Side-chain substitutions in a minibinder against VspR

The target is the transcriptional regulator VspR from Gammaproteobacteria.

Target sequence: MRRSMKISAEMYKLLIERTLDGFSVIELRDEFIVIKDSLIDPDEAYKKVYRQILRFIKKGWLNGEGSGRQKRYFQTDTFKALHAEPKSENVDIEIVLNQDYSVLVSERNQYKGELEIVLGEIDEYQSLNIRFPELEPKLITLLDEAKERSACLLGKVNGLTNVLKVLSGQKIVHQKFKTKALLFERT

Starting binder sequence: SRAERRRVIKKQLEKLADFQEKLGFSPEDQESVLEAAAEVFEGMSTEEIAGMTASQMYVAAVRQILQ

The predicted pose of the binder on its target:
């Protein structure tokens, strides 16, 4: 009977490849930050590694000794046996490749900021058309270009939102089937 | 008056859909804006909804999406 142990790529690198043992949460966090390809907030990194430590304790792969900020975590004999013999008869190590896609979150946030600016431009041109109706012929091209830029930016925000939902394991609602429902909706 | 509110909302969503078609929106992006506009309408009176232009509905809906 083959058993699968699922380990994130980062925990595999730190605990199995680099054989970290007897570490604090802070020490693991600092090593986690070093091996990441992207900039990560130290508080976010702390939460991620602490959650992994708790998960490994639940599975019997780590033991904690001490208390508070001096608490240290040690690989158990069970865990060491599992990764010391990767070809052992009933154990497979499955590395869960959770690629860090935080750059996509950053890009979506940048597009959201750009879109807010363009919406402000649209609002201003509409306000000017009311206050100075004689400007309307001169503002038409500016307004149309701003609307076109807003459509492009919204497409990018929505596209990245959908990709990030797929990567998080969320089910994407098929919006194409809902357009008709909204137009025929009863309230 | 429930029937009147429903008729106004349907009319305004059709105006917004026509507006988006002129901008070249994909069907997927059209749906998200229409859904957001419907959410914006939930906090508005029937008279307020009837008075919105397509551009006003579009901007309000996109801002709703961005929140």

All structures and substitution effects described here come from computational prediction, and none has been measured.

Does the binder substitution L66Y sacrifice predicted binding strength?

Result: Yes, predicted strength is sacrificed. L66, in the binder's fourth helix, rests against target K112, L115 and E116. The tyrosine variant cannot be placed reliably, so a poor fit for the larger ring is only an inference. The starting design remains the parent sequence.

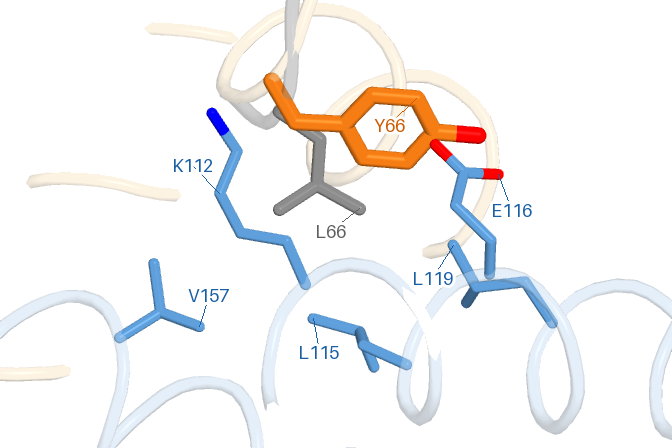
L66Y laid onto the parent's pose near target K112, L115 and E116, with the old side chain gray, the new one orange and target residues blue. Here and below, any dashes link polar atoms that lie close in one sampled model; the text follows the consensus of the predictions, so the two can differ.

Do P27E and S32Q together render the binder less effective at binding the target?

Result: No, it is predicted to be more effective. In helix 2, neither proline nor glutamate at position 27 holds a steady contact. Q32 keeps serine's hydrogen bond to target N158 and also reaches target Q175, adding packing and a backbone hydrogen bond. Elsewhere, binder S55 and V62 lose contacts with target Q126 and L154, respectively. Glutamine's reach may help, but neither substitution can be credited alone. Both enter the parent sequence.

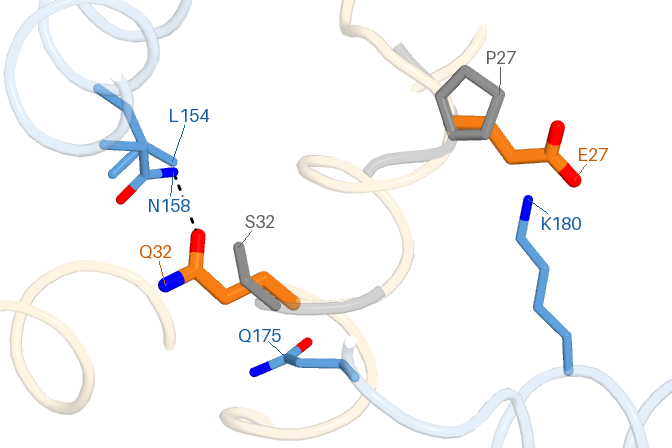
P27E and S32Q with target L154, N158, Q175 and K180.

Is the V59E variant a stronger binder?

Result: No, it is predicted to be far weaker. V59 in helix 4 sits against target L119 and I122, and glutamate leaves the binder without a dependable pose. Burying a charge against these hydrophobic residues is probably costly, and valine stays.

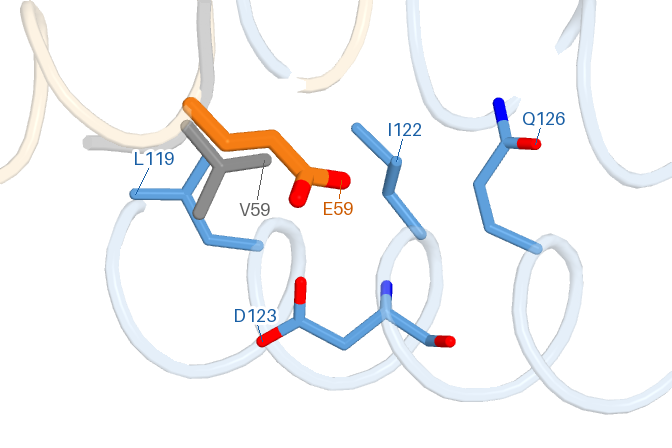
V59E with target L119, I122, D123 and Q126.

Is the Y58L variant a stronger or weaker binder than the parent sequence?

Result: Far weaker, by prediction. Y58 in helix 4 both touches target S150 and hydrogen-bonds to it. Leucine has neither the ring nor the hydroxyl, which may explain why this variant finds no convincing placement. Tyrosine is kept.

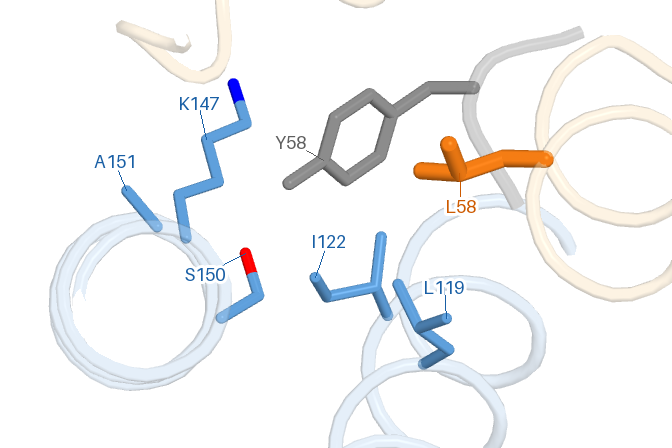
Y58L with target K147, S150 and A151.

Does E31V sacrifice binding strength?

Result: No, predicted strength improves. In the parent, E31 in helix 2 contacts target F177, whereas valine nestles among target Q175, F177, T179 and K180. A compact nonpolar side chain seems to suit the ring and carbon chains of this stretch. Binder L13 and E14 also gain packing against target T187 and F184, and binder E21 forms a salt bridge with target K180, although binder D29 loses its hydrogen bond to target N158. E31V is carried forward.

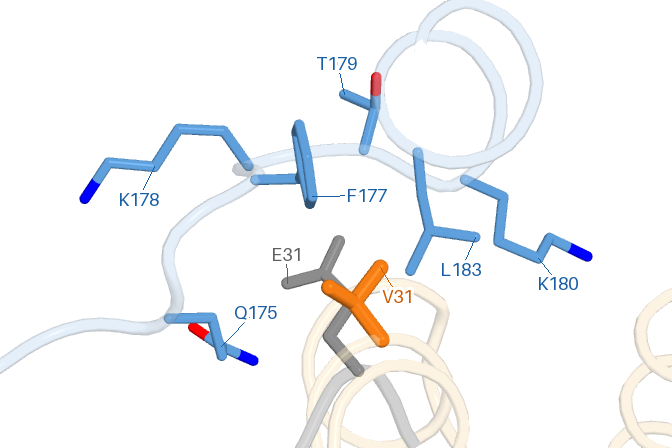
E31V with target Q175, F177, T179 and K180.

Does R63H render the binder less effective at binding the target?

Result: Yes, it is modelled as less effective. R63 in helix 4 forms salt bridges with target E116 and D123 and leans on target L119. Histidine keeps the L119 contact and hydrogen-bonds to E116, but the salt bridges go. This shorter, mostly neutral side chain may offer too little in exchange, so arginine stays.

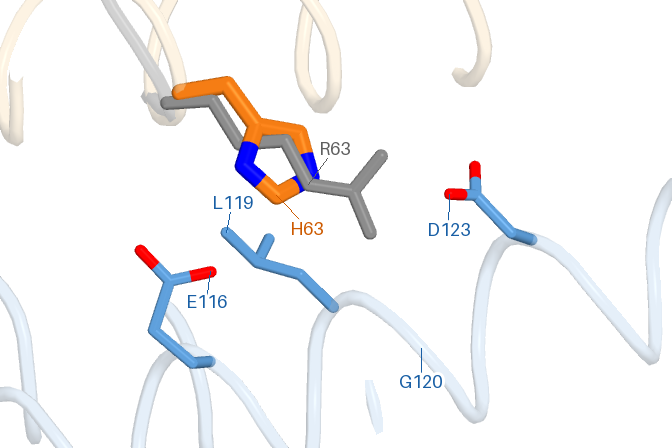
R63H with target E116, L119 and D123.

Is the E27K variant a stronger binder?

Result: No, it is expected to be weaker. In the current parent, E27 lies against target T179 and K180 and hydrogen-bonds to the K180 backbone. Lysine makes no lasting contact, and binder L13 and E14 lose their packing near the target's C terminus. Lysine cannot replace glutamate as a hydrogen-bond acceptor, and K180 may repel it. E27 remains.

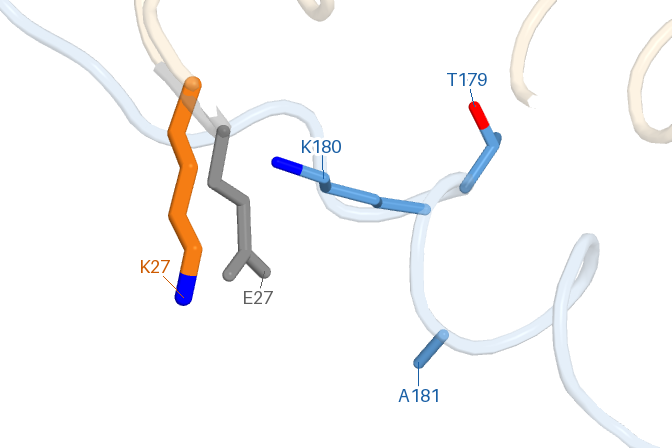
E27K with target T179, K180 and A181.

Is the E14L variant a stronger or weaker binder than the parent sequence?

Result: Weaker, as computed. E14 in helix 1 touches target F184, while leucine, though more hydrophobic, settles on no target residue. Other contacts come and go, and the salt bridge from binder E21 to target K180 is among the losses, so the cause may extend beyond position 14. The parent is unchanged.

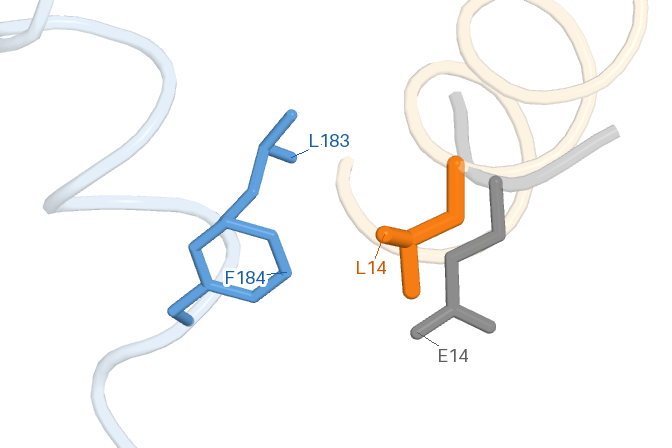
E14L with target L183 and F184.

Does F19M sacrifice binding strength?

Result: No, predicted strength improves greatly. Both side chains, in helix 1, rest on target K147. Elsewhere, binder A17, L23 and F25 gain contacts with target F184, D144 and K147, respectively, while binder L13 leaves target T187. Flexible methionine may let its neighbours settle, but the contacts do not explain so large a gain. F19M joins the parent sequence.

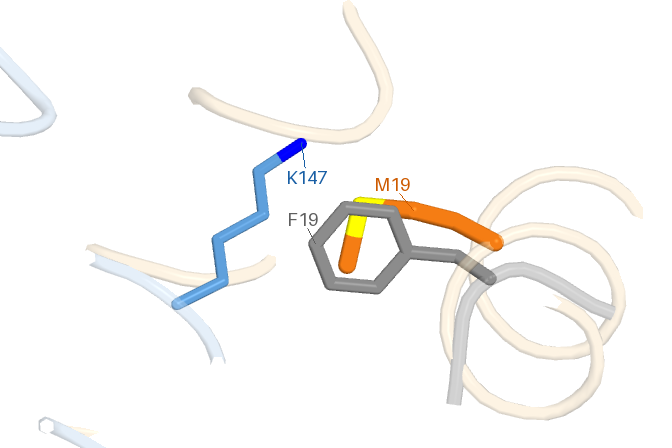
F19M with target K147.

Does F25M render the binder less effective at binding the target?

Result: No, it is predicted to be more effective. F25, in the loop after helix 1, contacts target K147, E148 and A151, and methionine keeps only A151. However, binder D29 regains its hydrogen bond to target N158, and binder Y58 gains one to the target A151 backbone. Binder L23 shifts from target D144 to E148, and some packing against target Q126 is lost. The slimmer side chain perhaps allows better seating overall. F25M is adopted.

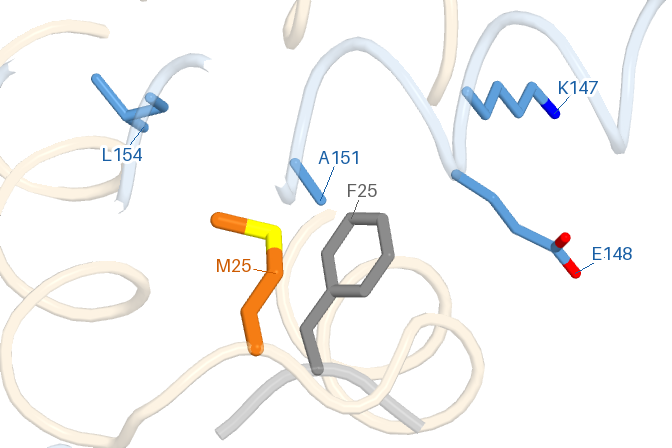
F25M with target K147, E148, A151 and L154.

Is the R63F variant a stronger binder?

Result: No, it is expected to bind about as well. Arginine's salt bridge to target D123 gives way to packing against target E116 and L119, and binder L66 gains contact with target K112. The salt bridge thus seems dispensable if enough packing replaces it, which phenylalanine may supply better than histidine. The parent keeps R63.

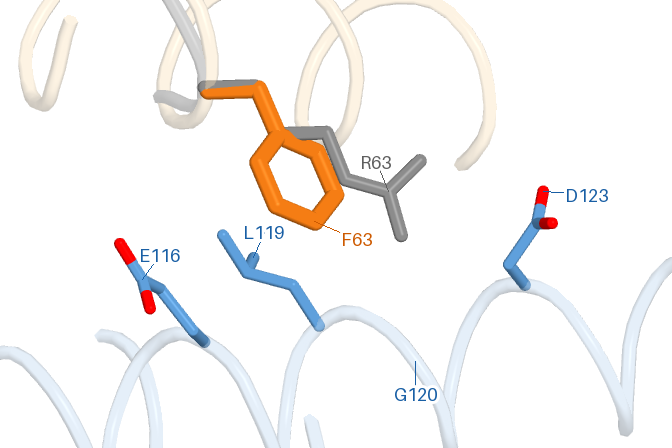
R63F with target E116, L119 and D123.

Is the Y58R variant a stronger or weaker binder than the parent sequence?

Result: Weaker, by prediction. Arginine still hydrogen-bonds to target S150, but loses tyrosine's packing there and its bond to the target A151 backbone. Together with Y58L, this suggests that the site rewards ring packing and hydrogen bonding in combination. Y58 stays.

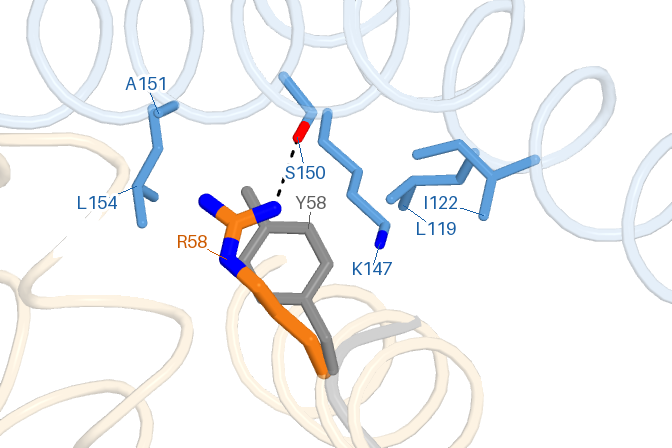
Y58R with target S150, A151 and L154.

Does L34I sacrifice binding strength?

Result: No, predicted strength is roughly preserved. L34 in helix 2 meets target K180, L183 and F184, while isoleucine meets target L182 and L183. Other binder residues gain contacts with that pair as helix 1 loses contacts with F184, apparently an even trade. L34 is retained.

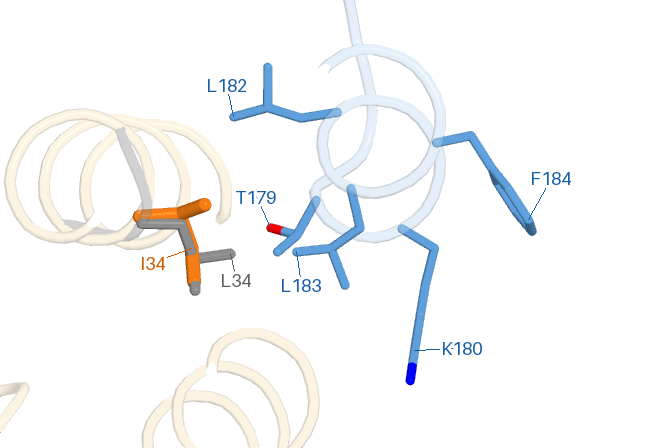
L34I with target K180, L182, L183 and F184.

Does V59I render the binder less effective at binding the target?

Result: No, it is modelled as about equally effective. Isoleucine keeps valine's contacts with target L119 and I122 and extends to target D123. Unlike glutamate, it preserves the nonpolar character that seems to matter here. The parent keeps V59.

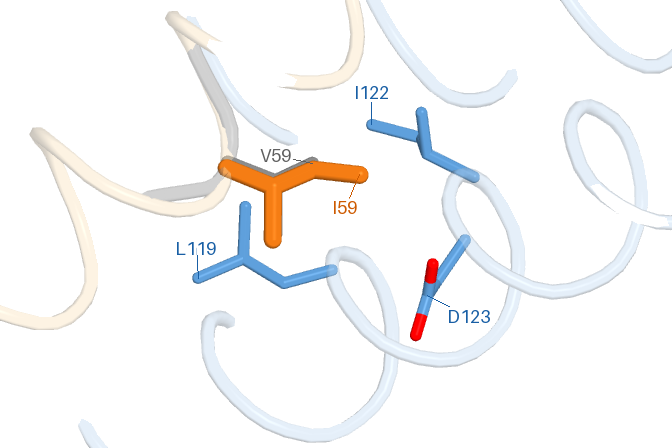
V59I with target L119, I122 and D123.

Is the E28H variant a stronger binder?

Result: No, its predicted binding is about the same. Either residue at this helix 2 position makes a backbone hydrogen bond with target Q175, which may explain the tolerance. Histidine adds packing against Q175 without clear benefit and is not carried forward.

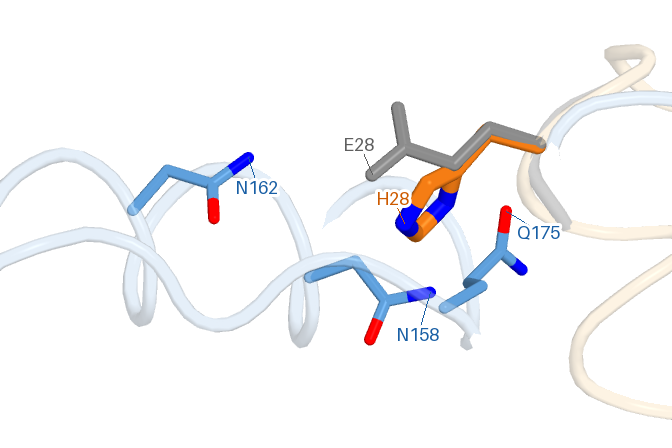
E28H with target N158, N162 and Q175.

Is the Q56L variant a stronger or weaker binder than the parent sequence?

Result: Far weaker, as computed. Q56 in helix 4 only grazes target Q126 and I130, yet the leucine variant has no trustworthy pose. Such light contacts do not explain the loss. Q56 stays.

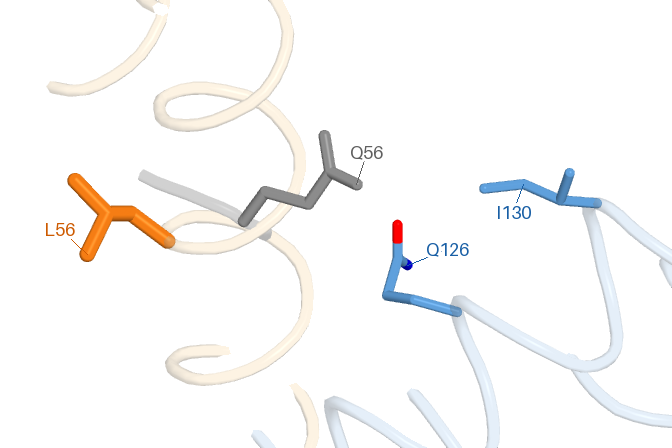
Q56L laid onto the parent's pose near target Q126 and I130.

The best design overall carries F19M, F25M, P27E, E31V and S32Q, and is predicted to bind far better than the start.

Final binder sequence: SRAERRRVIKKQLEKLADMQEKLGMSEEDQVQVLEAAAEVFEGMSTEEIAGMTASQMYVAAVRQILQ

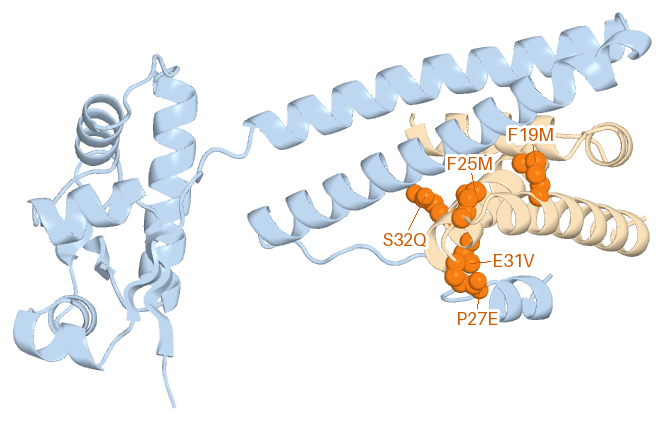
The final complex, with the target pale blue, the binder pale orange and side chains that differ from the start as orange spheres.

What does VspR want from a binder? Along binder helix 4, the predictions favor tyrosine at 58 against target S150 and A151, valine or isoleucine at 59 against target L119 and I122, arginine or phenylalanine at 63, and leucine at 66. Facing target K147 and A151, they prefer methionine to phenylalanine at binder positions 19 and 25. Along the target stretch from Q175 to F184, they favor glutamate at binder positions 14 and 27, compact valine at 31, and leucine or isoleucine at 34. Glutamine at 32 bonds to target N158, though its benefit appears only jointly with P27E.

The predictions argue against a negative charge at 59, lysine at 27, leucine or arginine at 58, histidine at 63 and tyrosine at 66. They also disfavor leucine at 14 and especially at 56, where a residue can matter despite little contact with the target.